# A minibinder for tetratricopeptide repeat domain 32

The target is tetratricopeptide repeat domain 32 from Otophysi.

Target sequence: MEDQKHIVQCKTILNKAHDEFNSNNFKHAEELYTEFINLCTNSSACDAKDLAVAYNNRGQVKYFRVDFYEAMDDYSAAIKANGQFEVPYYNRGLIRYRLGFFQDAESDFKMALDINANFEDARQSLSQTILDREEKNEKRLLMAARRLCFSPTLLCDRTEIT

Starting binder sequence: MNILTEEDREEFRKFKEESDGDTLEDIKLEAKLQAKLWQKFMEEVKKAGGATPELVAEFRRLQRKYFKPGHIIKQFNLYL

All structures and effects described here are computed predictions rather than measurements, and real binding may differ.

## Helix 2 and nearby positions

The first variant, A31G, removes the methyl group of Ala31 in binder helix 2, which rests against target Phe64. Interaction with the target is predicted to be disfavored. The binder no longer has a reliable modelled placement, perhaps because glycine both gives up a contact and loosens the helix. The starting design remains the template, the best design so far, on which each change is made.

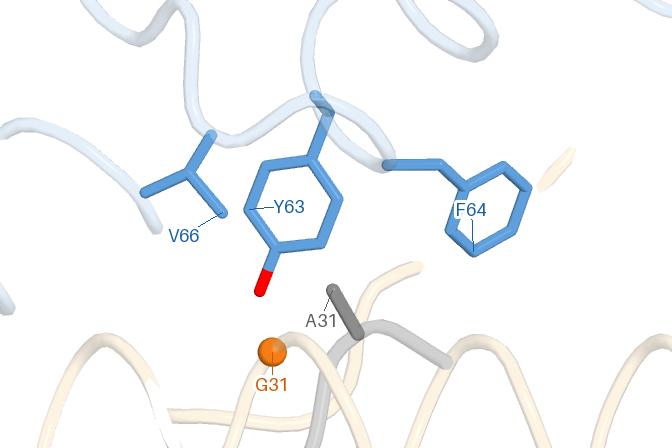
A31G near target Tyr63, Phe64 and Val66, with the old side chain in gray, the new in orange and target residues in blue. These views use one predicted model apiece and draw its polar contacts as dashes; the text follows the consensus of the predictions, so the two can differ.

I27V shortens Ile27, a helix 2 residue lying against target Val66, Phe68 and Arg98. The change has essentially no predicted effect on binding and is not kept. Valine reaches the same residues, so the extra carbon of isoleucine appears dispensable.

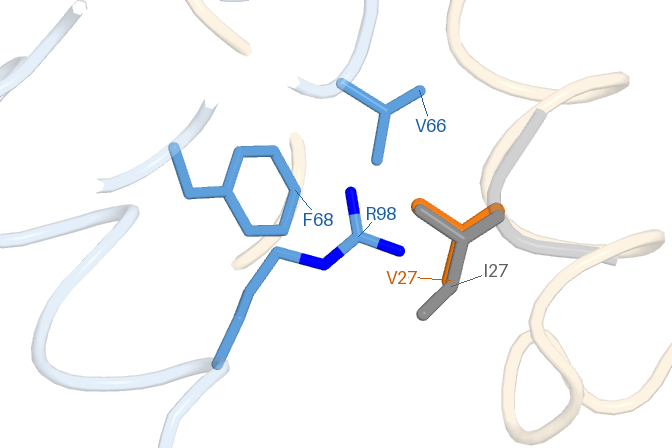
I27V beside target Val66, Phe68 and Arg98.

K36N puts a neutral amide in place of helix 2's Lys36, which only grazes target Asn24. Its computed effect on binding is negligible, and the template keeps lysine. Asparagine makes the same marginal contact, suggesting that this position contributes little.

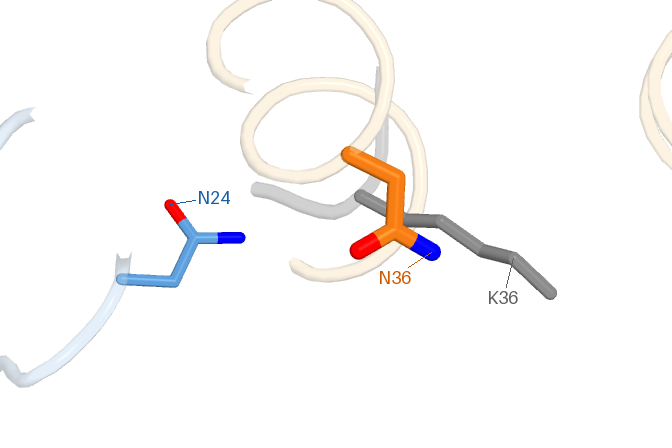
K36N beside target Asn24.

Y79F removes the hydroxyl from Tyr79, which sits in the binder's C-terminal loop without any consistent target contact. In the model, this seems not to matter for binding. Phenylalanine finds no lasting partner either, and tyrosine stays.

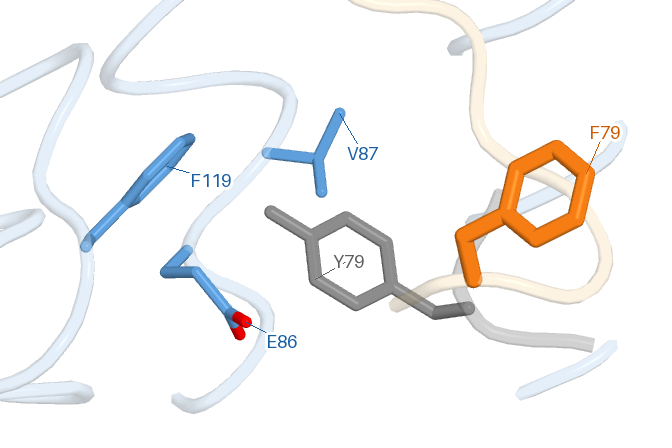
Y79F with target Glu86, Val87 and Phe119.

R64V places a small, branched side chain in helix 3, where binder Arg64 has no stable contact with the target. Compared with the template, the variant shows about the same predicted affinity and is set aside. Valine also stays clear of the target, although binder Phe76 picks up target Val87.

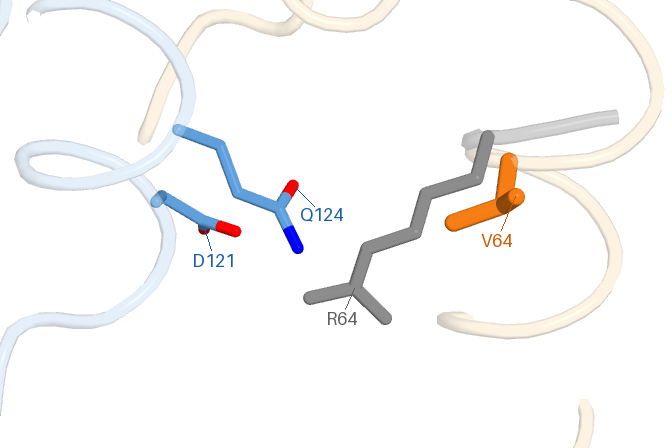
R64V with target Asp121 and Gln124.

A31R introduces a long, charged side chain where binder Ala31 meets target Phe64. Under this variant, interaction is expected to be disfavored, so alanine is retained. As with glycine, the model cannot settle on a bound arrangement. Arginine is probably too large for a spot where the helix lies close to the target.

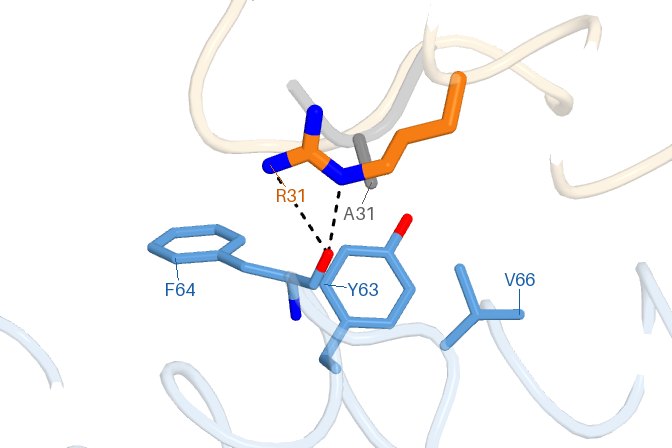
A31R among target Tyr63, Phe64 and Val66.

## The C-terminal loop and polar contacts of helix 2

H71E makes an acid of loop residue His71, which lies against target Tyr97 and Arg98. In this binder, the change leaves predicted binding about level and is not adopted. Glu71 forms a salt bridge with target Arg98, while binder Glu30 gains a hydrogen bond to target Tyr63 and binder Lys74 meets target Asp121. These gains may simply offset the lost ring packing.

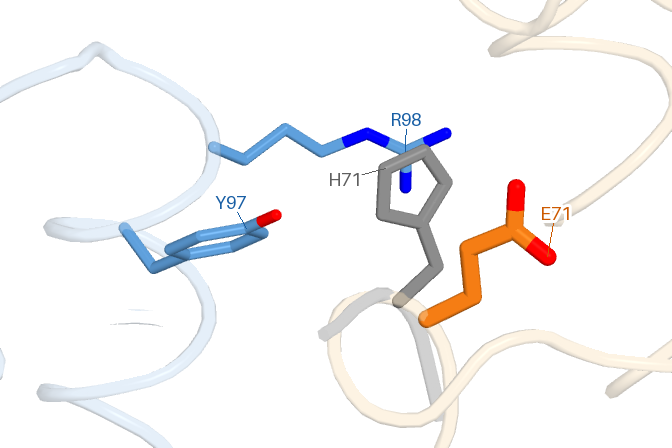
H71E beside target Tyr97 and Arg98.

K74Y replaces loop residue Lys74, whose side chain runs along target Val87, Tyr90 and Phe119 and whose backbone hydrogen-bonds to target Asn91. The predicted effect on binding is strongly favorable, and this variant becomes the template.

Tyr74 keeps the same packing partners without the backbone bond. A broad ring probably covers this largely nonpolar patch better than a flexible, charged chain. Nearby, binder Gly70 and Asn77 gain hydrogen bonds to target Ser125 and Asn57, respectively. Binder Phe76 also reaches target Val87, while binder Gln75 eases away from target Gln60.

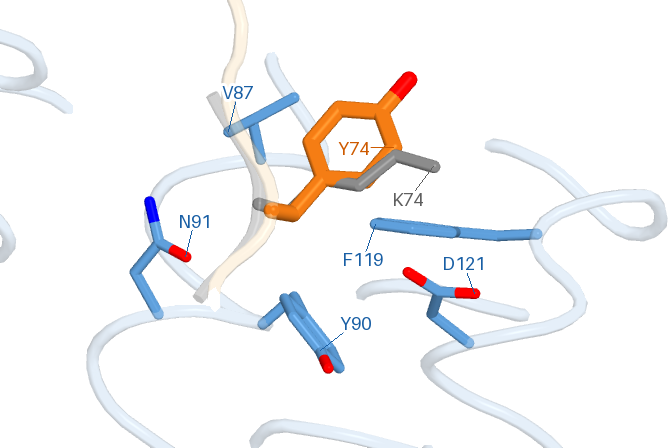
K74Y among target Val87, Tyr90, Asn91 and Phe119.

E30M removes the charge of Glu30 in helix 2, a salt-bridge partner of target Arg98. It seems to make little difference to modelled binding, so glutamate stays. Methionine leans on the same arginine, binder Gln34 hydrogen-bonds to target Tyr63, and binder Pro69 meets target Gln124. The salt bridge thus appears replaceable.

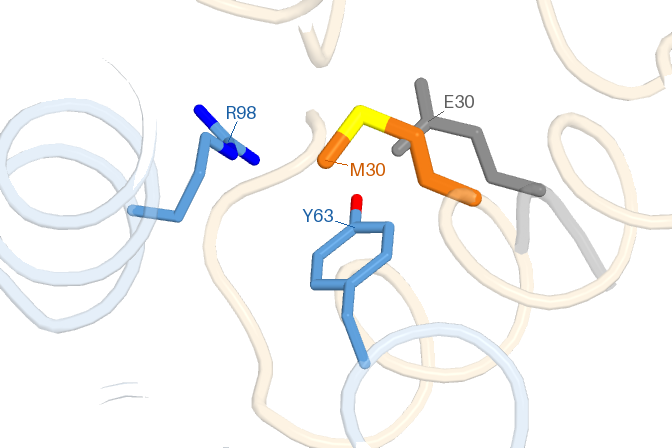
E30M beside target Tyr63 and Arg98.

P69D substitutes aspartate for loop residue Pro69, which in this template only brushes target Tyr97 and Gln128. The variant shows a large loss of predicted affinity and is dropped. No dependable bound structure emerges. Proline's faint contacts do not explain this, but its rigid ring may help shape the loop that follows.

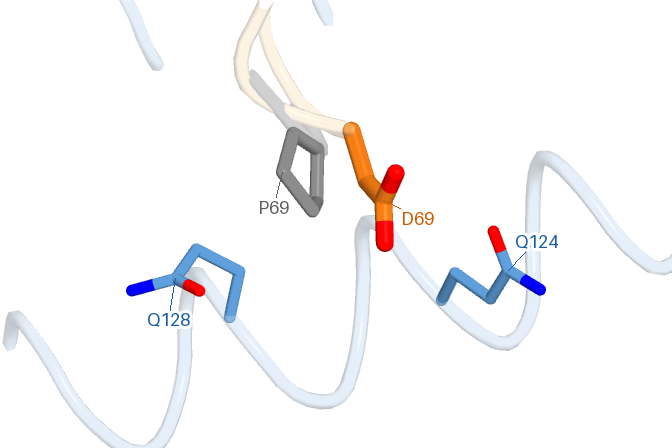
P69D near target Gln124 and Gln128.

Q75F puts an aromatic ring at loop residue Gln75, which makes only glancing contact with target Phe21, Gln60 and Phe64. Interaction is predicted to be strongly favored, and the change joins K74Y in the template.

Phe75 settles against target Phe21 and Phe64, whose rings likely suit a hydrophobic partner better than an amide. Elsewhere, the backbone of binder Gly21 bonds to target Arg98, and binder Trp38 and Pro69 reach target Asn22 and Gln124, respectively. Binder Lys28 loses contact with target Val66.

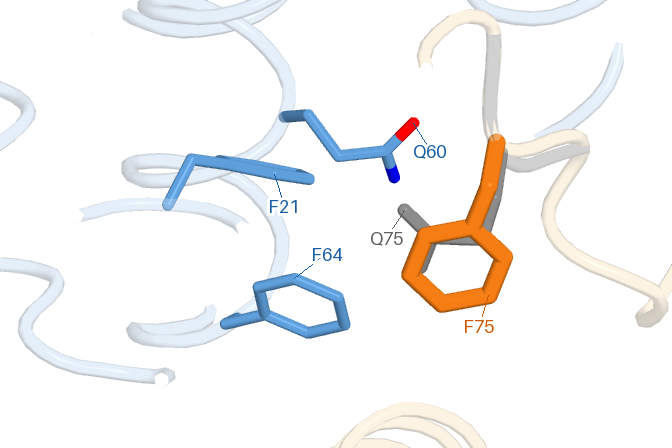
Q75F among target Phe21, Gln60 and Phe64.

Q39E places a negative charge at Gln39, a helix 2 residue touching target Asn24. The change has no appreciable effect on computed binding and is not carried forward. Glutamate has nearly the same shape as glutamine and preserves the contact.

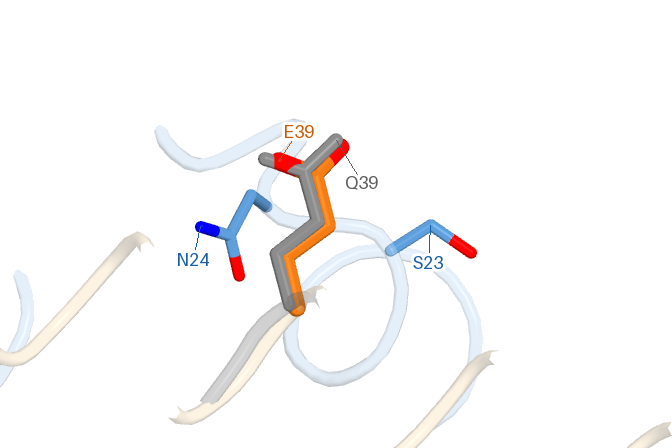
Q39E beside target Ser23 and Asn24.

G70L adds a side chain to loop residue Gly70, whose backbone hydrogen-bonds to target Ser125. Its expected effect on binding is unfavorable, and glycine is kept. Leucine touches target Tyr97, Phe109, Ser125 and Gln128, but the backbone bond disappears, as does the one between binder Gly21 and target Arg98. Glycine may permit a backbone geometry that is worth more than the added packing.

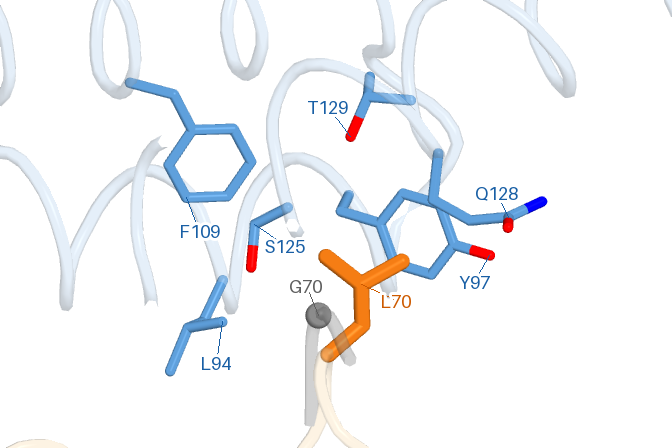
G70L among target Tyr97, Phe109, Ser125 and Gln128.

F76Y adds a hydroxyl to loop residue Phe76, which sits on target Val53, Phe85 and Val87. This appears not to matter for predicted binding, and the template is unchanged. Tyrosine has the same partners, suggesting that the ring does the work.

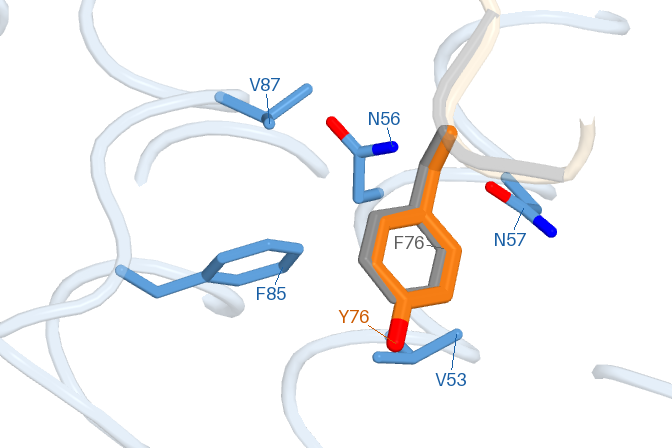
F76Y against target Val53, Phe85 and Val87.

## The faces of helices 3 and 2

R64F returns to helix 3, where binder Arg64 now skims target Asp121 and Gln124. Compared with the template, the variant shows a gain in predicted affinity, and the change is adopted.

The new ring hardly reaches target Asp121, so direct contact does not explain the gain. Helix 2 may instead sit differently: binder Lys28 gains target Val66 and Phe68, and binder Ile27 trades target Val66 for Arg98. Meanwhile, binder Ala31 leaves target Phe64, and binder Ala35 loses its backbone bond to target Asn24.

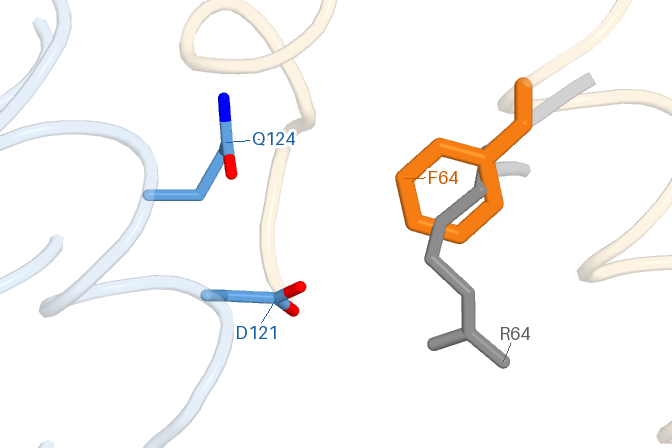
R64F near target Asp121 and Gln124.

K28M swaps in an uncharged chain for helix 2's Lys28, which lies across target Val66 and Phe68. Interaction is predicted to be disfavored, so lysine remains. Methionine holds only Val66, and binder Ala31 moves from target Tyr63 and Phe68 back to target Phe64. The change may undo part of the arrangement that accompanies R64F.

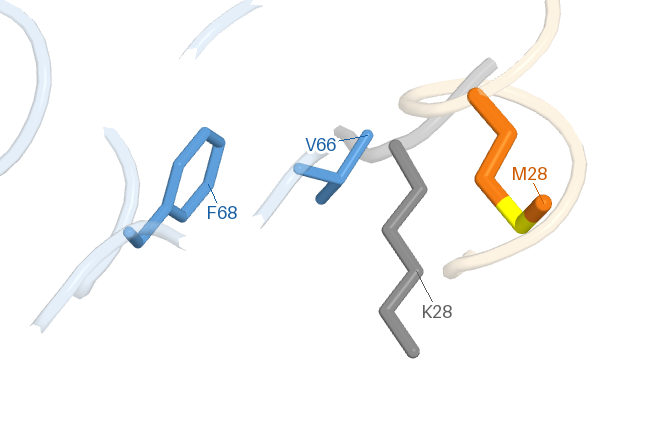
K28M beside target Val66 and Phe68.

A35I enlarges Ala35, a helix 2 residue facing target Phe64. In this binder, the change impairs modelled binding and is discarded. Isoleucine additionally reaches target Phe26, but binder Lys28 and Ala31 both lose target Phe68, and Ala31 also loses target Tyr63. The branched bulk plausibly nudges the helix off that patch.

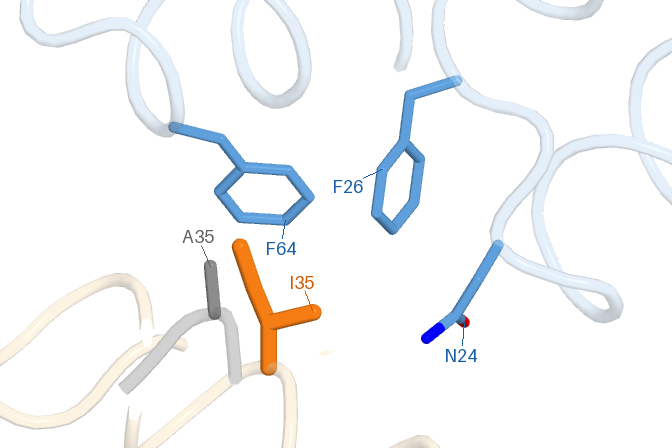
A35I among target Asn24, Phe26 and Phe64.

Q39I puts a nonpolar side chain at binder Gln39, which now contacts target Asn24 and Phe26 and makes a backbone hydrogen bond to that asparagine. The predicted effect on binding is neutral, and glutamine stays. Isoleucine retains all these interactions, so they apparently do not require the side-chain amide.

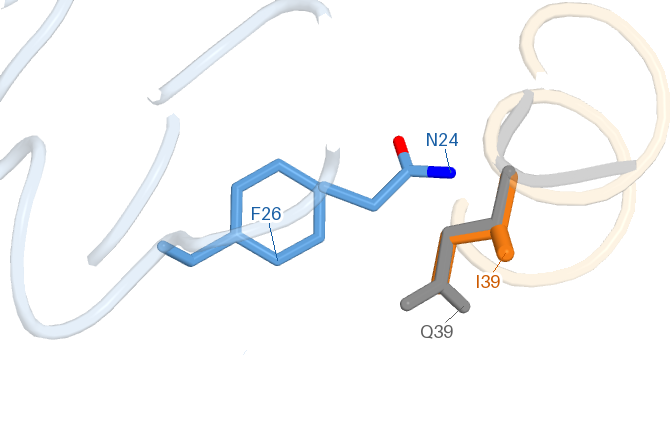
Q39I beside target Asn24 and Phe26.

## The whole interface

The best design carries K74Y/Q75F/R64F. It has a confidently modelled interface and is predicted to bind far better than the starting design.

Final binder sequence: MNILTEEDREEFRKFKEESDGDTLEDIKLEAKLQAKLWQKFMEEVKKAGGATPELVAEFRRLQFKYFKPGHIIYFFNLYL

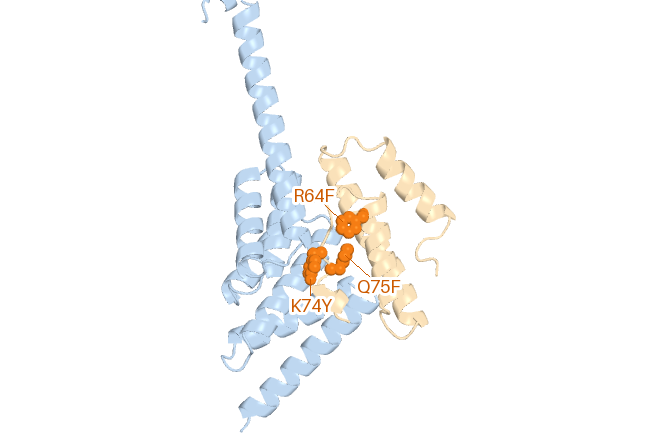
The final complex, with the target in pale blue, the binder in pale orange and side chains that differ from the start as orange spheres.

The predictions favor a run of aromatic residues in the binder's C-terminal loop. Position 74 suits tyrosine, against target Val87, Tyr90 and Phe119. Position 75 suits phenylalanine, against target Phe64, and position 76 takes either ring, against target Val53, Phe85 and Val87. Binder Pro69 and Gly70 are best preserved, probably for the loop's shape. In helix 3, phenylalanine is favored at position 64, apparently through an indirect effect.

Along binder helix 2, the predictions favor alanine at 31 and 35, lysine over methionine at 28, and either isoleucine or valine at 27, all facing the target's surface around Tyr63, Phe64, Val66 and Phe68. Binder positions 30, 36, 39, 71 and 79 tolerate the changes tried. They argue against glycine or arginine at 31, aspartate at 69, and added bulk at 35 or 70, even where the larger side chain touches more of the target.